The target is a DUF4411 family protein from Succinatimonas, with this sequence: MDKYLLDTNIFINAHRQYFPIDFCPAFWSFLEKLNQKGEVYSIENVWSEIARGSDQDLLKAWAKEHKSMFLNIDVKTALSVGQIIGDLQKSSYGFREVAIAEFAAAADSFVVAFAKENGFTVVSHEVSSKASISKKHIKIPDICSLYKVPYISIYQLFTKKKDVYQFVLKDLQDI

The starting nanobody, numbered sequentially along its chain, is: EVQLVESGGGVVQPGGSLRLSCVASRISSALQMIAWYRQTPGNQRDWLATIFVLDRLLYADSVKGRFTVSRDNAKNTVYLQMNSLRPEDTALYYCRDLPGSYWGQGTLVTVSS

In silico complex, binder last:
Amino acid sequence: MDKYLLDTNIFINAHRQYFPIDFCPAFWSFLEKLNQKGEVYSIENVWSEIARGSDQDLLKAWAKEHKSMFLNIDVKTALSVGQIIGDLQKSSYGFREVAIAEFAAAADSFVVAFAKENGFTVVSHEVSSKASISKKHIKIPDICSLYKVPYISIYQLFTKKKDVYQFVLKDLQDI
Amino acid sequence: EVQLVESGGGVVQPGGSLRLSCVASRISSALQMIAWYRQTPGNQRDWLATIFVLDRLLYADSVKGRFTVSRDNAKNTVYLQMNSLRPEDTALYYCRDLPGSYWGQGTLVTVSS
Repeated sequence: MDKYLLDTNIFINAHRQYFPIDFCPAFWSFLEKLNQKGEVYSIENVWSEIARGSDQDLLKAWAKEHKSMFLNIDVKTALSVGQIIGDLQKSSYGFREVAIAEFAAAADSFVVAFAKENGFTVVSHEVSSKASISKKHIKIPDICSLYKVPYISIYQLFTKKKDVYQFVLKDLQDI
Repeated sequence: EVQLVESGGGVVQPGGSLRLSCVASRISSALQMIAWYRQTPGNQRDWLATIFVLDRLLYADSVKGRFTVSRDNAKNTVYLQMNSLRPEDTALYYCRDLPGSYWGQGTLVTVSS
């Protein structure tokens, strides 16, 4: 059974741009149903990033009601983050220390490490650069490629699940 | 919830040294990872240094060679040793717990010219 791990930007971009909670509840129900099947998760670091929003933020309220979707970090994931950081510091790619520190402080490093250690496919809006890996801004897909961690877009997830889960804008069906 | 308490701030002459302490109220199920930041009025917090599991260390270019991070796991304490202090090092210094993104209250360092 394939398991998918969502980064922070899946939630934030969905609520702010594509699928606002109060306008498109079907997307959020899709995530909940996939989680109930044991297929979709995120991690506590992502939850903490969402929780930094205001108390009036619908996404923060949603995350509080779905805390069980956000898995706790285990010791092997923390050790894996340390190893990844050490590798990036010593790599011939020449990553800047501030870029490594920003990656390490964000949930991104833990998303990649957790997926690597636990056999998850990462779901991200970002696309790996074919030309070169950025030395100033470390991106999830680039690190996934370095460690052979599978990753897909949210739209590829929709495609994989459209035969099992379809959602329709109700009001357009009644027209 | 994690509480972080910074201490060791004070007034020091240029060229002097201070050691800051960051004491955590608990360690998460992941190993403790601490970052140091400083802030001047009206500015964002600047990252200075980070200590990770396995004592992996990262330093900002502005402090590399002058500041050193260390840890005493028996005391749940992370230290920032600051040497060769300059007036531009005057700031409120914070520690931050990773992965939970918790912050301390800050400790003031003043380097008087």

The structures and binding effects described here are all computed predictions rather than measurements.

The first design carries F52I/R96Y, and predicted binding is reduced. In the starting nanobody, F52 of CDR2 rests against target I85 and A104, while R96 of CDR3 sits near another positive charge, target R52. Removing that repulsion might help, but the double mutant has no reliable placement on the target, so we cannot say which mutation does the harm. The starting sequence remains the working design.

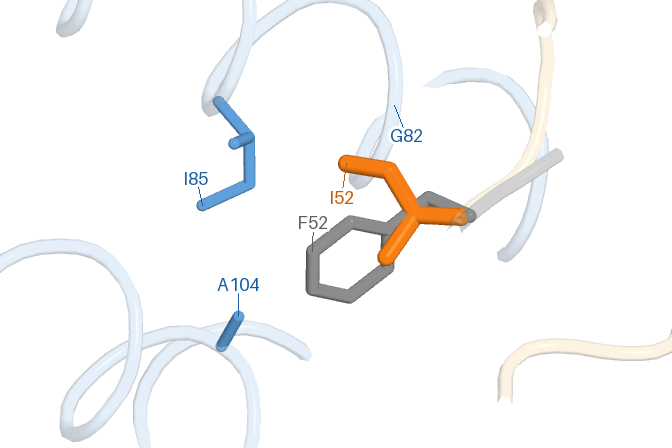
F52I beside target G82, I85 and A104, with the old side chain gray, the new one orange and target residues blue. Here and below, any dashes link polar atoms that lie close in one sampled model; a bond that most other predictions lack is treated as absent in the text.

With S29F/L98N, predicted binding is essentially unchanged. Binder S29 in CDR1 only grazes target V75, and phenylalanine finds no lasting partner there. In CDR3, L98 lies against target A105, whereas asparagine just brushes target R52. Nearby contacts reshuffle: binder M33 trades target A78 and F110 for A105, binder P99 leaves F110, and binder F52 picks up target V81 and G82. The gains and losses may cancel, and neither mutation is kept.

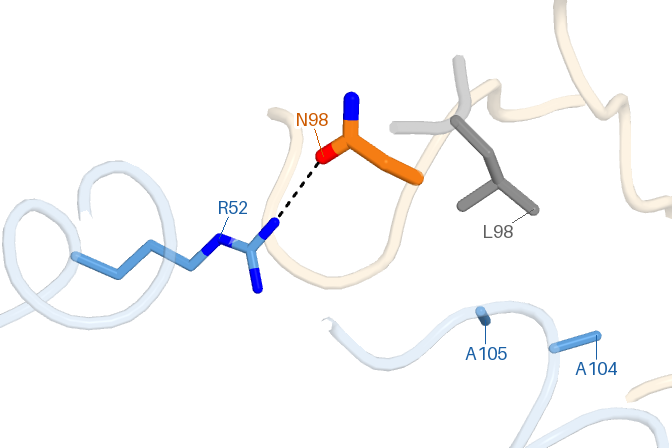
L98N with target R52, A104 and A105.

Next comes L54N in CDR2, which greatly improves predicted binding. The leucine leans on target L79, while the asparagine sits over G82, a turn further along the same helix. Binder F52 also gains contact with target V81 and G82. Glycine leaves the helix backbone exposed, so a compact polar amide plausibly suits this spot and lets the loop settle closer. This becomes the working design.

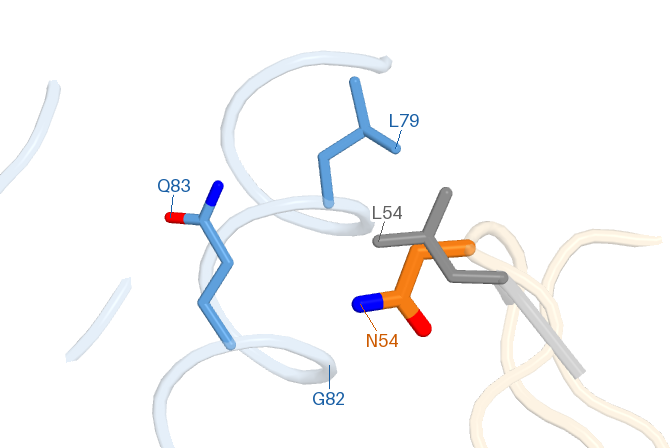
L54N with target L79, G82 and Q83.

N54Y/G100A comes out far behind in the prediction. It replaces the asparagine over target G82 and a CDR3 glycine that only skims target S48. Tyrosine may be too large for the close approach to the helix, but no dependable complex emerges to check that, and the alanine could contribute too. Both are dropped.

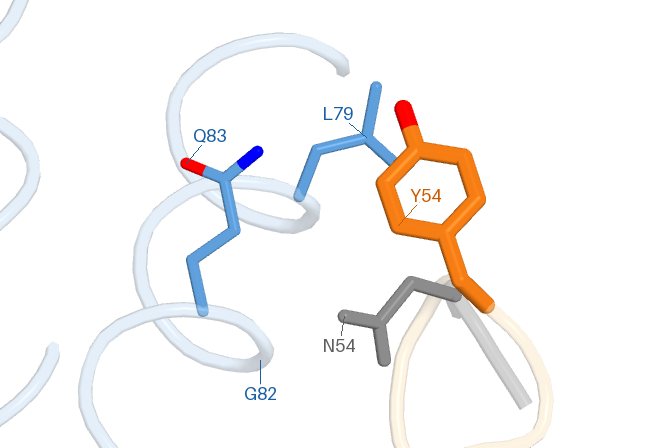
N54Y laid onto the earlier design's pose, with target L79, G82 and Q83.

For L58V/P99T, predicted binding is sharply reduced. Binder L58 in CDR2 nestles among target I85, Q89, I100 and A101. Binder P99 touches target F110 and makes a backbone hydrogen bond to target N45. A shorter valine might underfill the leucine's site, but the variant cannot be placed with confidence and the effects cannot be separated. The working design stays as it is.

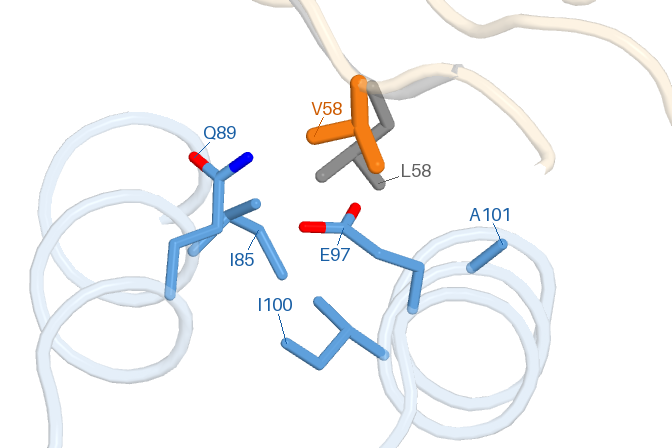
L58V overlaid on the earlier pose, with target I85, Q89, E97, I100 and A101.

The CDR2 pair F52Y/N54S falls far behind in the prediction and is discarded. Binder F52 covers target V81, G82, I85 and A104, a nonpolar patch where an added hydroxyl could be costly to bury. Serine meanwhile shortens the side chain over G82. With no trustworthy pose for the variant, either change could be responsible.

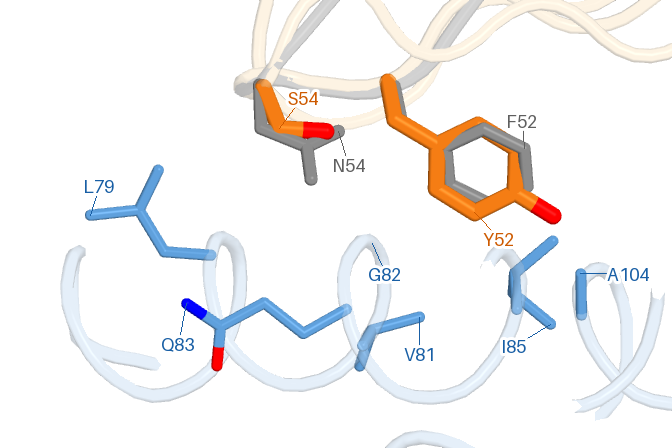
F52Y/N54S overlaid on the earlier pose, with target L79, V81, G82, Q83, I85 and A104.

N54S/Y59E greatly reduces predicted binding. The nanobody is modelled in a different pose, with S54 hydrogen bonding to target E44 instead of sitting over G82. Binder Y59 in CDR2 has only a glancing contact with target E97, and glutamate holds none. Bringing a negative charge near E97 may disfavor the original arrangement, though the serine could matter as well. Neither is retained.

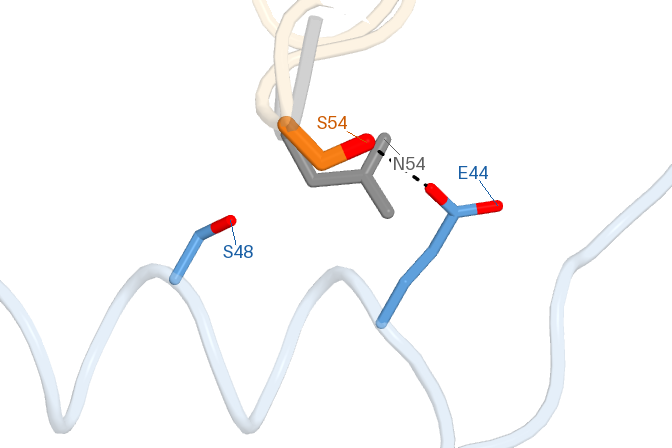
N54S with target E44 and S48, the old binder laid onto the new pose.

In CDR1, A30L/L31I improves predicted binding. Neither original residue holds a steady contact, but now L30 reaches target V75, and I31 lies against target D74, V75 and A78. Binder R96 also gains a hydrogen bond to the backbone of target A105. The likely benefit is extra nonpolar surface buried at the start of the target helix, although the credit belongs to the pair. Both join L54N in the working design.

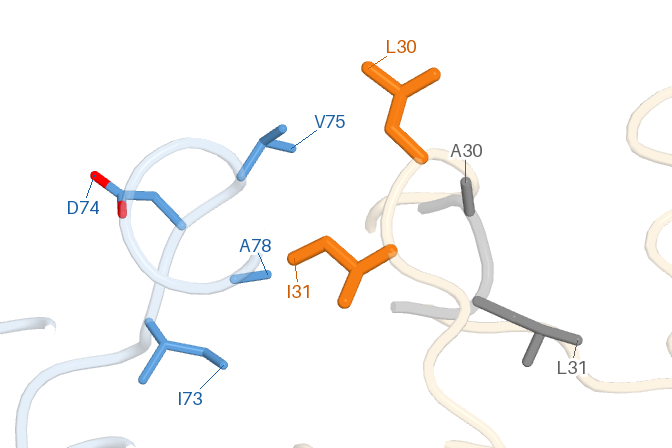
A30L/L31I with target I73, D74, V75 and A78, the old binder laid onto the new pose.

L98Y comes out behind in the prediction. The binder's leucine contacts target A105 and F110, whereas tyrosine merely grazes target R52. CDR1 rearranges too: L30 gains target I73 and D74, and Q32 hydrogen bonds to target E44, but I31 loses target D74 and V75, and M33 loses target A78. The new contacts apparently do not repay the lost packing, so leucine stays.

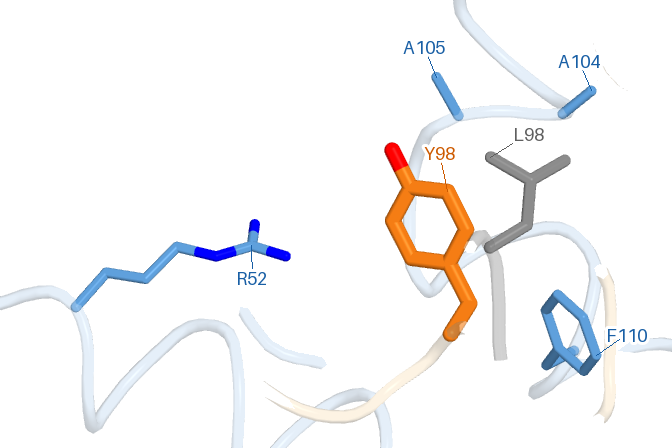
L98Y with target R52, A104, A105 and F110.

With L58N/P99R, predicted binding drops steeply. The pose changes, and binder N58 keeps none of the leucine's contacts with target I85, Q89, I100 and A101. Binder R99 lies along target V81 and F110 and hydrogen bonds to the A104 backbone, giving up proline's contacts with target I73 and N45. Losing the hydrophobic anchor at position 58 is a plausible cause, but the arginine may share the blame. The pair is set aside.

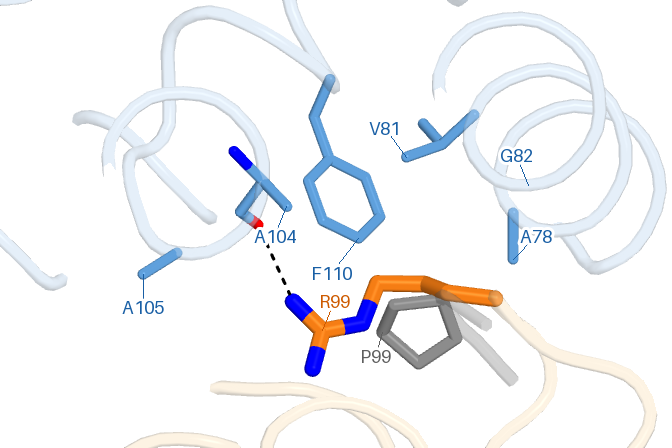
P99R with target A78, V81, G82, A104, A105 and F110, the old binder laid onto the new pose.

R56T/P99V comes out ahead in the prediction. In CDR2, R56 touches target G86 but brings its positive charge close to target K90. Threonine removes that charge and hydrogen bonds to the backbone of target G82. In CDR3, valine preserves proline's backbone hydrogen bond to target N45 and its contacts with I73 and F110, and also reaches target E44. Both changes make chemical sense, either could supply the gain, and both enter the working design.

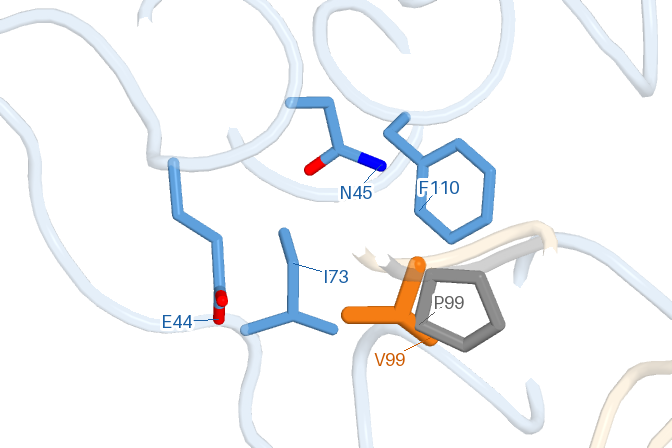
P99V with target E44, N45, I73 and F110.

G100Y leaves predicted binding about where it is. The binder's glycine hardly meets target S48, while tyrosine lies against target E44 and hydrogen bonds to it. However, binder V99 loses its own contact with E44, so this looks more like an exchange than an addition. Glycine is retained.

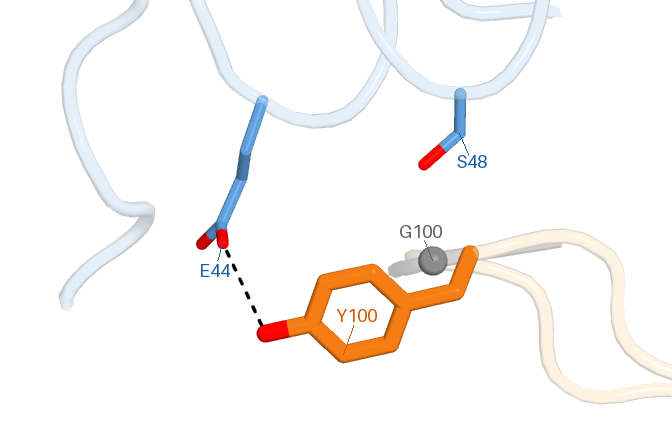
G100Y with target E44 and S48.

For V99I, the prediction shows no real change. Isoleucine meets the same target residues as valine, E44, I73 and F110, and keeps the backbone hydrogen bond to N45. Elsewhere, binder L30 slips off target V75. The site seems to accept the extra carbon without rewarding it, and the working design keeps valine.

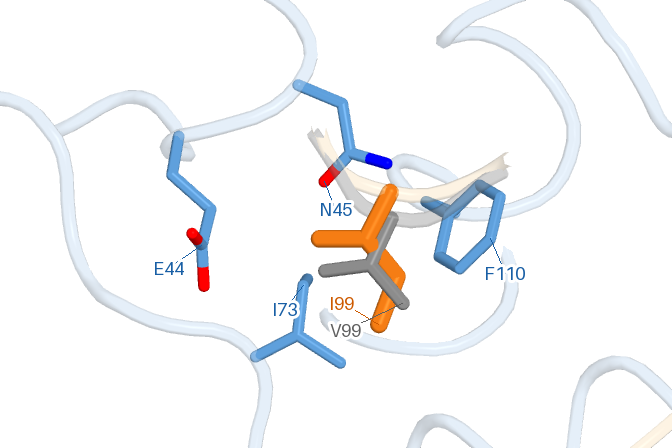
V99I with target E44, N45, I73 and F110.

At the same position, V99S reduces predicted binding and is not kept. The backbone hydrogen bond to target N45 survives, but the packing against target E44, I73 and F110 disappears, and binder I31 loses target V75. Together with the isoleucine result, this suggests that the backbone bond does only part of the job and that nonpolar bulk matters here.

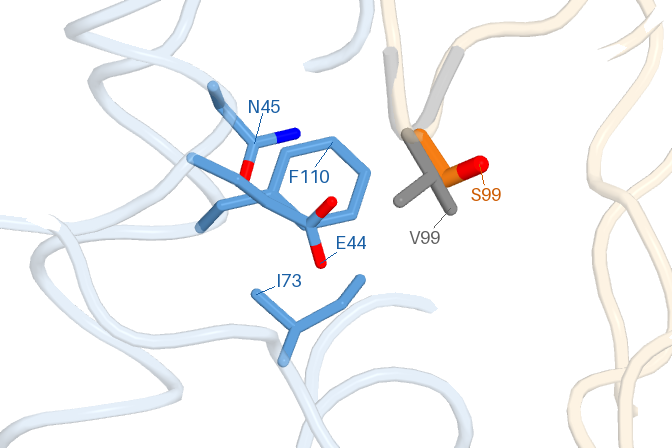
V99S with target E44, N45, I73 and F110.

N54S on its own comes out behind in the prediction. In the current working design, binder N54 both rests on target G82 and hydrogen bonds to its backbone. Serine still touches G82 but loses the bond, probably because it is too short to reach. Being small and polar is apparently not enough, and asparagine stays.

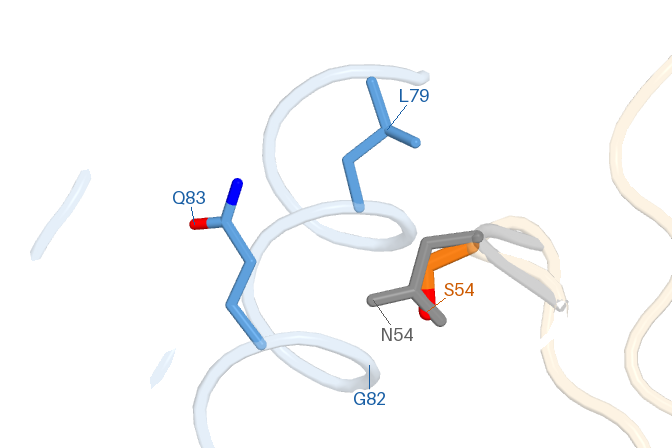
N54S with target L79, G82 and Q83.

With F52L, predicted binding is roughly unchanged. Leucine holds on to target G82 and I85 but gives up the ring's contacts with V81 and A104. Binder Y59 gains a backbone hydrogen bond to target E97, while binder R96 loses its bond to target A105. An aromatic ring therefore seems dispensable here, although the working design keeps phenylalanine.

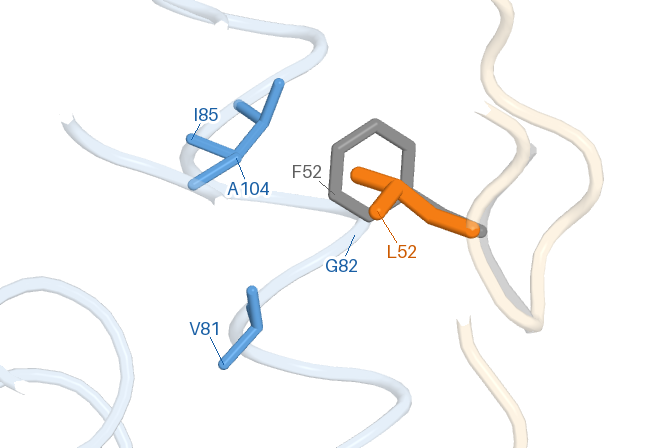
F52L with target V81, G82, I85 and A104.

L30F/I31F comes out level with the working design in the prediction. Binder F31 spreads over target I73 and D74 as well as V75 and A78, which isoleucine already covers. Binder F30, however, loses the leucine's hold on target V75. One ring may gain what the other gives up, and neither is carried forward.

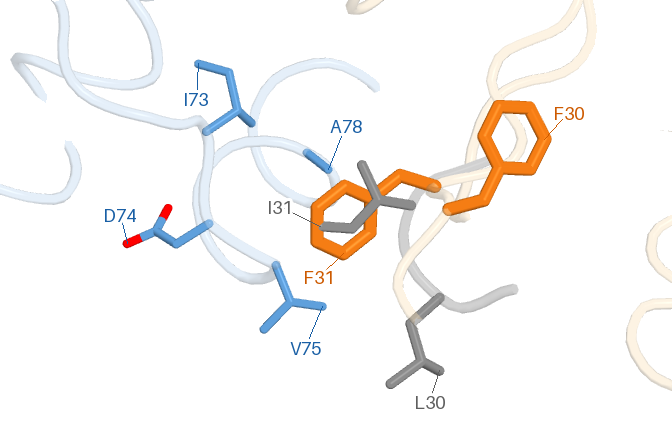
L30F/I31F with target I73, D74, V75 and A78.

Q32L/M33I, also in CDR1, makes little difference to predicted binding. Binder position 32 has no stable target contact as either residue. At 33, isoleucine keeps methionine's contact with target F110 but not with A78. Binder Y59 gains a backbone hydrogen bond to target E97, and binder R96 loses its bond to target A105. These trades appear to balance, and the mutations are not adopted.

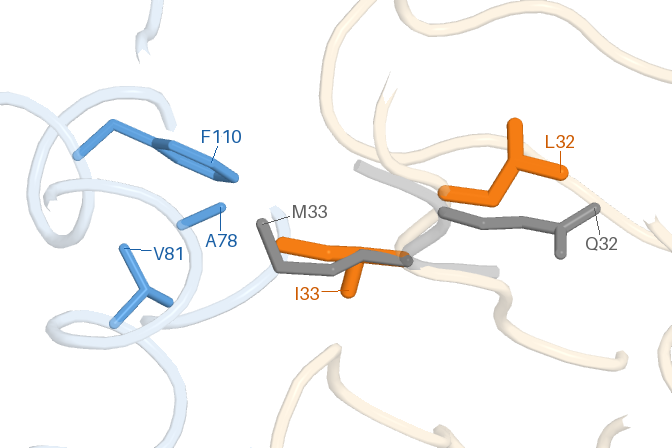
Q32L/M33I with target A78, V81 and F110.

The best design overall is A30L/L31I/L54N/R56T/P99V, with a confidently modelled interface and predicted binding greatly improved over the start. Its sequence is: EVQLVESGGGVVQPGGSLRLSCVASRISSLIQMIAWYRQTPGNQRDWLATIFVNDTLLYADSVKGRFTVSRDNAKNTVYLQMNSLRPEDTALYYCRDLVGSYWGQGTLVTVSS

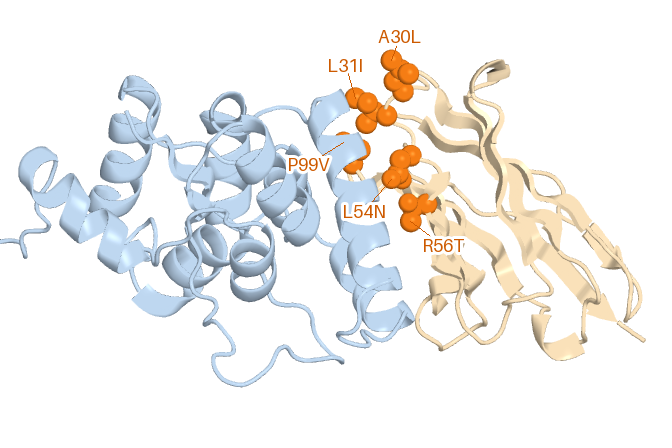
The whole final complex, with the target pale blue, the binder pale orange and side chains that differ from the start as orange spheres.

The predictions favor a binder that covers this target's helices with nonpolar side chains and offers compact polar groups to the exposed backbone at target G82. The clearest single preference is asparagine at binder position 54, which does better than both leucine and serine. Binder T56 bonds to the same glycine and avoids a positive charge near target K90, though its benefit is seen only together with V99. Around them, binder position 52 takes phenylalanine or leucine against target I85, and binder L58 fills the site between target I85, Q89, E97, I100 and A101. Binder W47 on target E97, V98 and A101, binder V53 on target A78 and L79, and the backbone bond from binder L57 to target Q89 extend this surface, but are untested by mutation.

In CDR1 and CDR3, the predictions favor medium-sized hydrophobic residues: binder L30 and I31 around target V75, methionine or isoleucine at 33 against target F110, leucine at 98 over target A105 and F110, and valine or isoleucine at 99, with its backbone bonded to target N45. Hydrogen bonds from binder R96 to target A105 and from binder S101 to target R52 complete the modelled interface. The aromatic rings tried at binder positions 30, 31 and 100 bring no net predicted gain. The changes to avoid are serine at 54 or 99, tyrosine at 98 and, on the less direct evidence of paired mutations, tyrosine at 54 or a shorter or polar replacement for L58.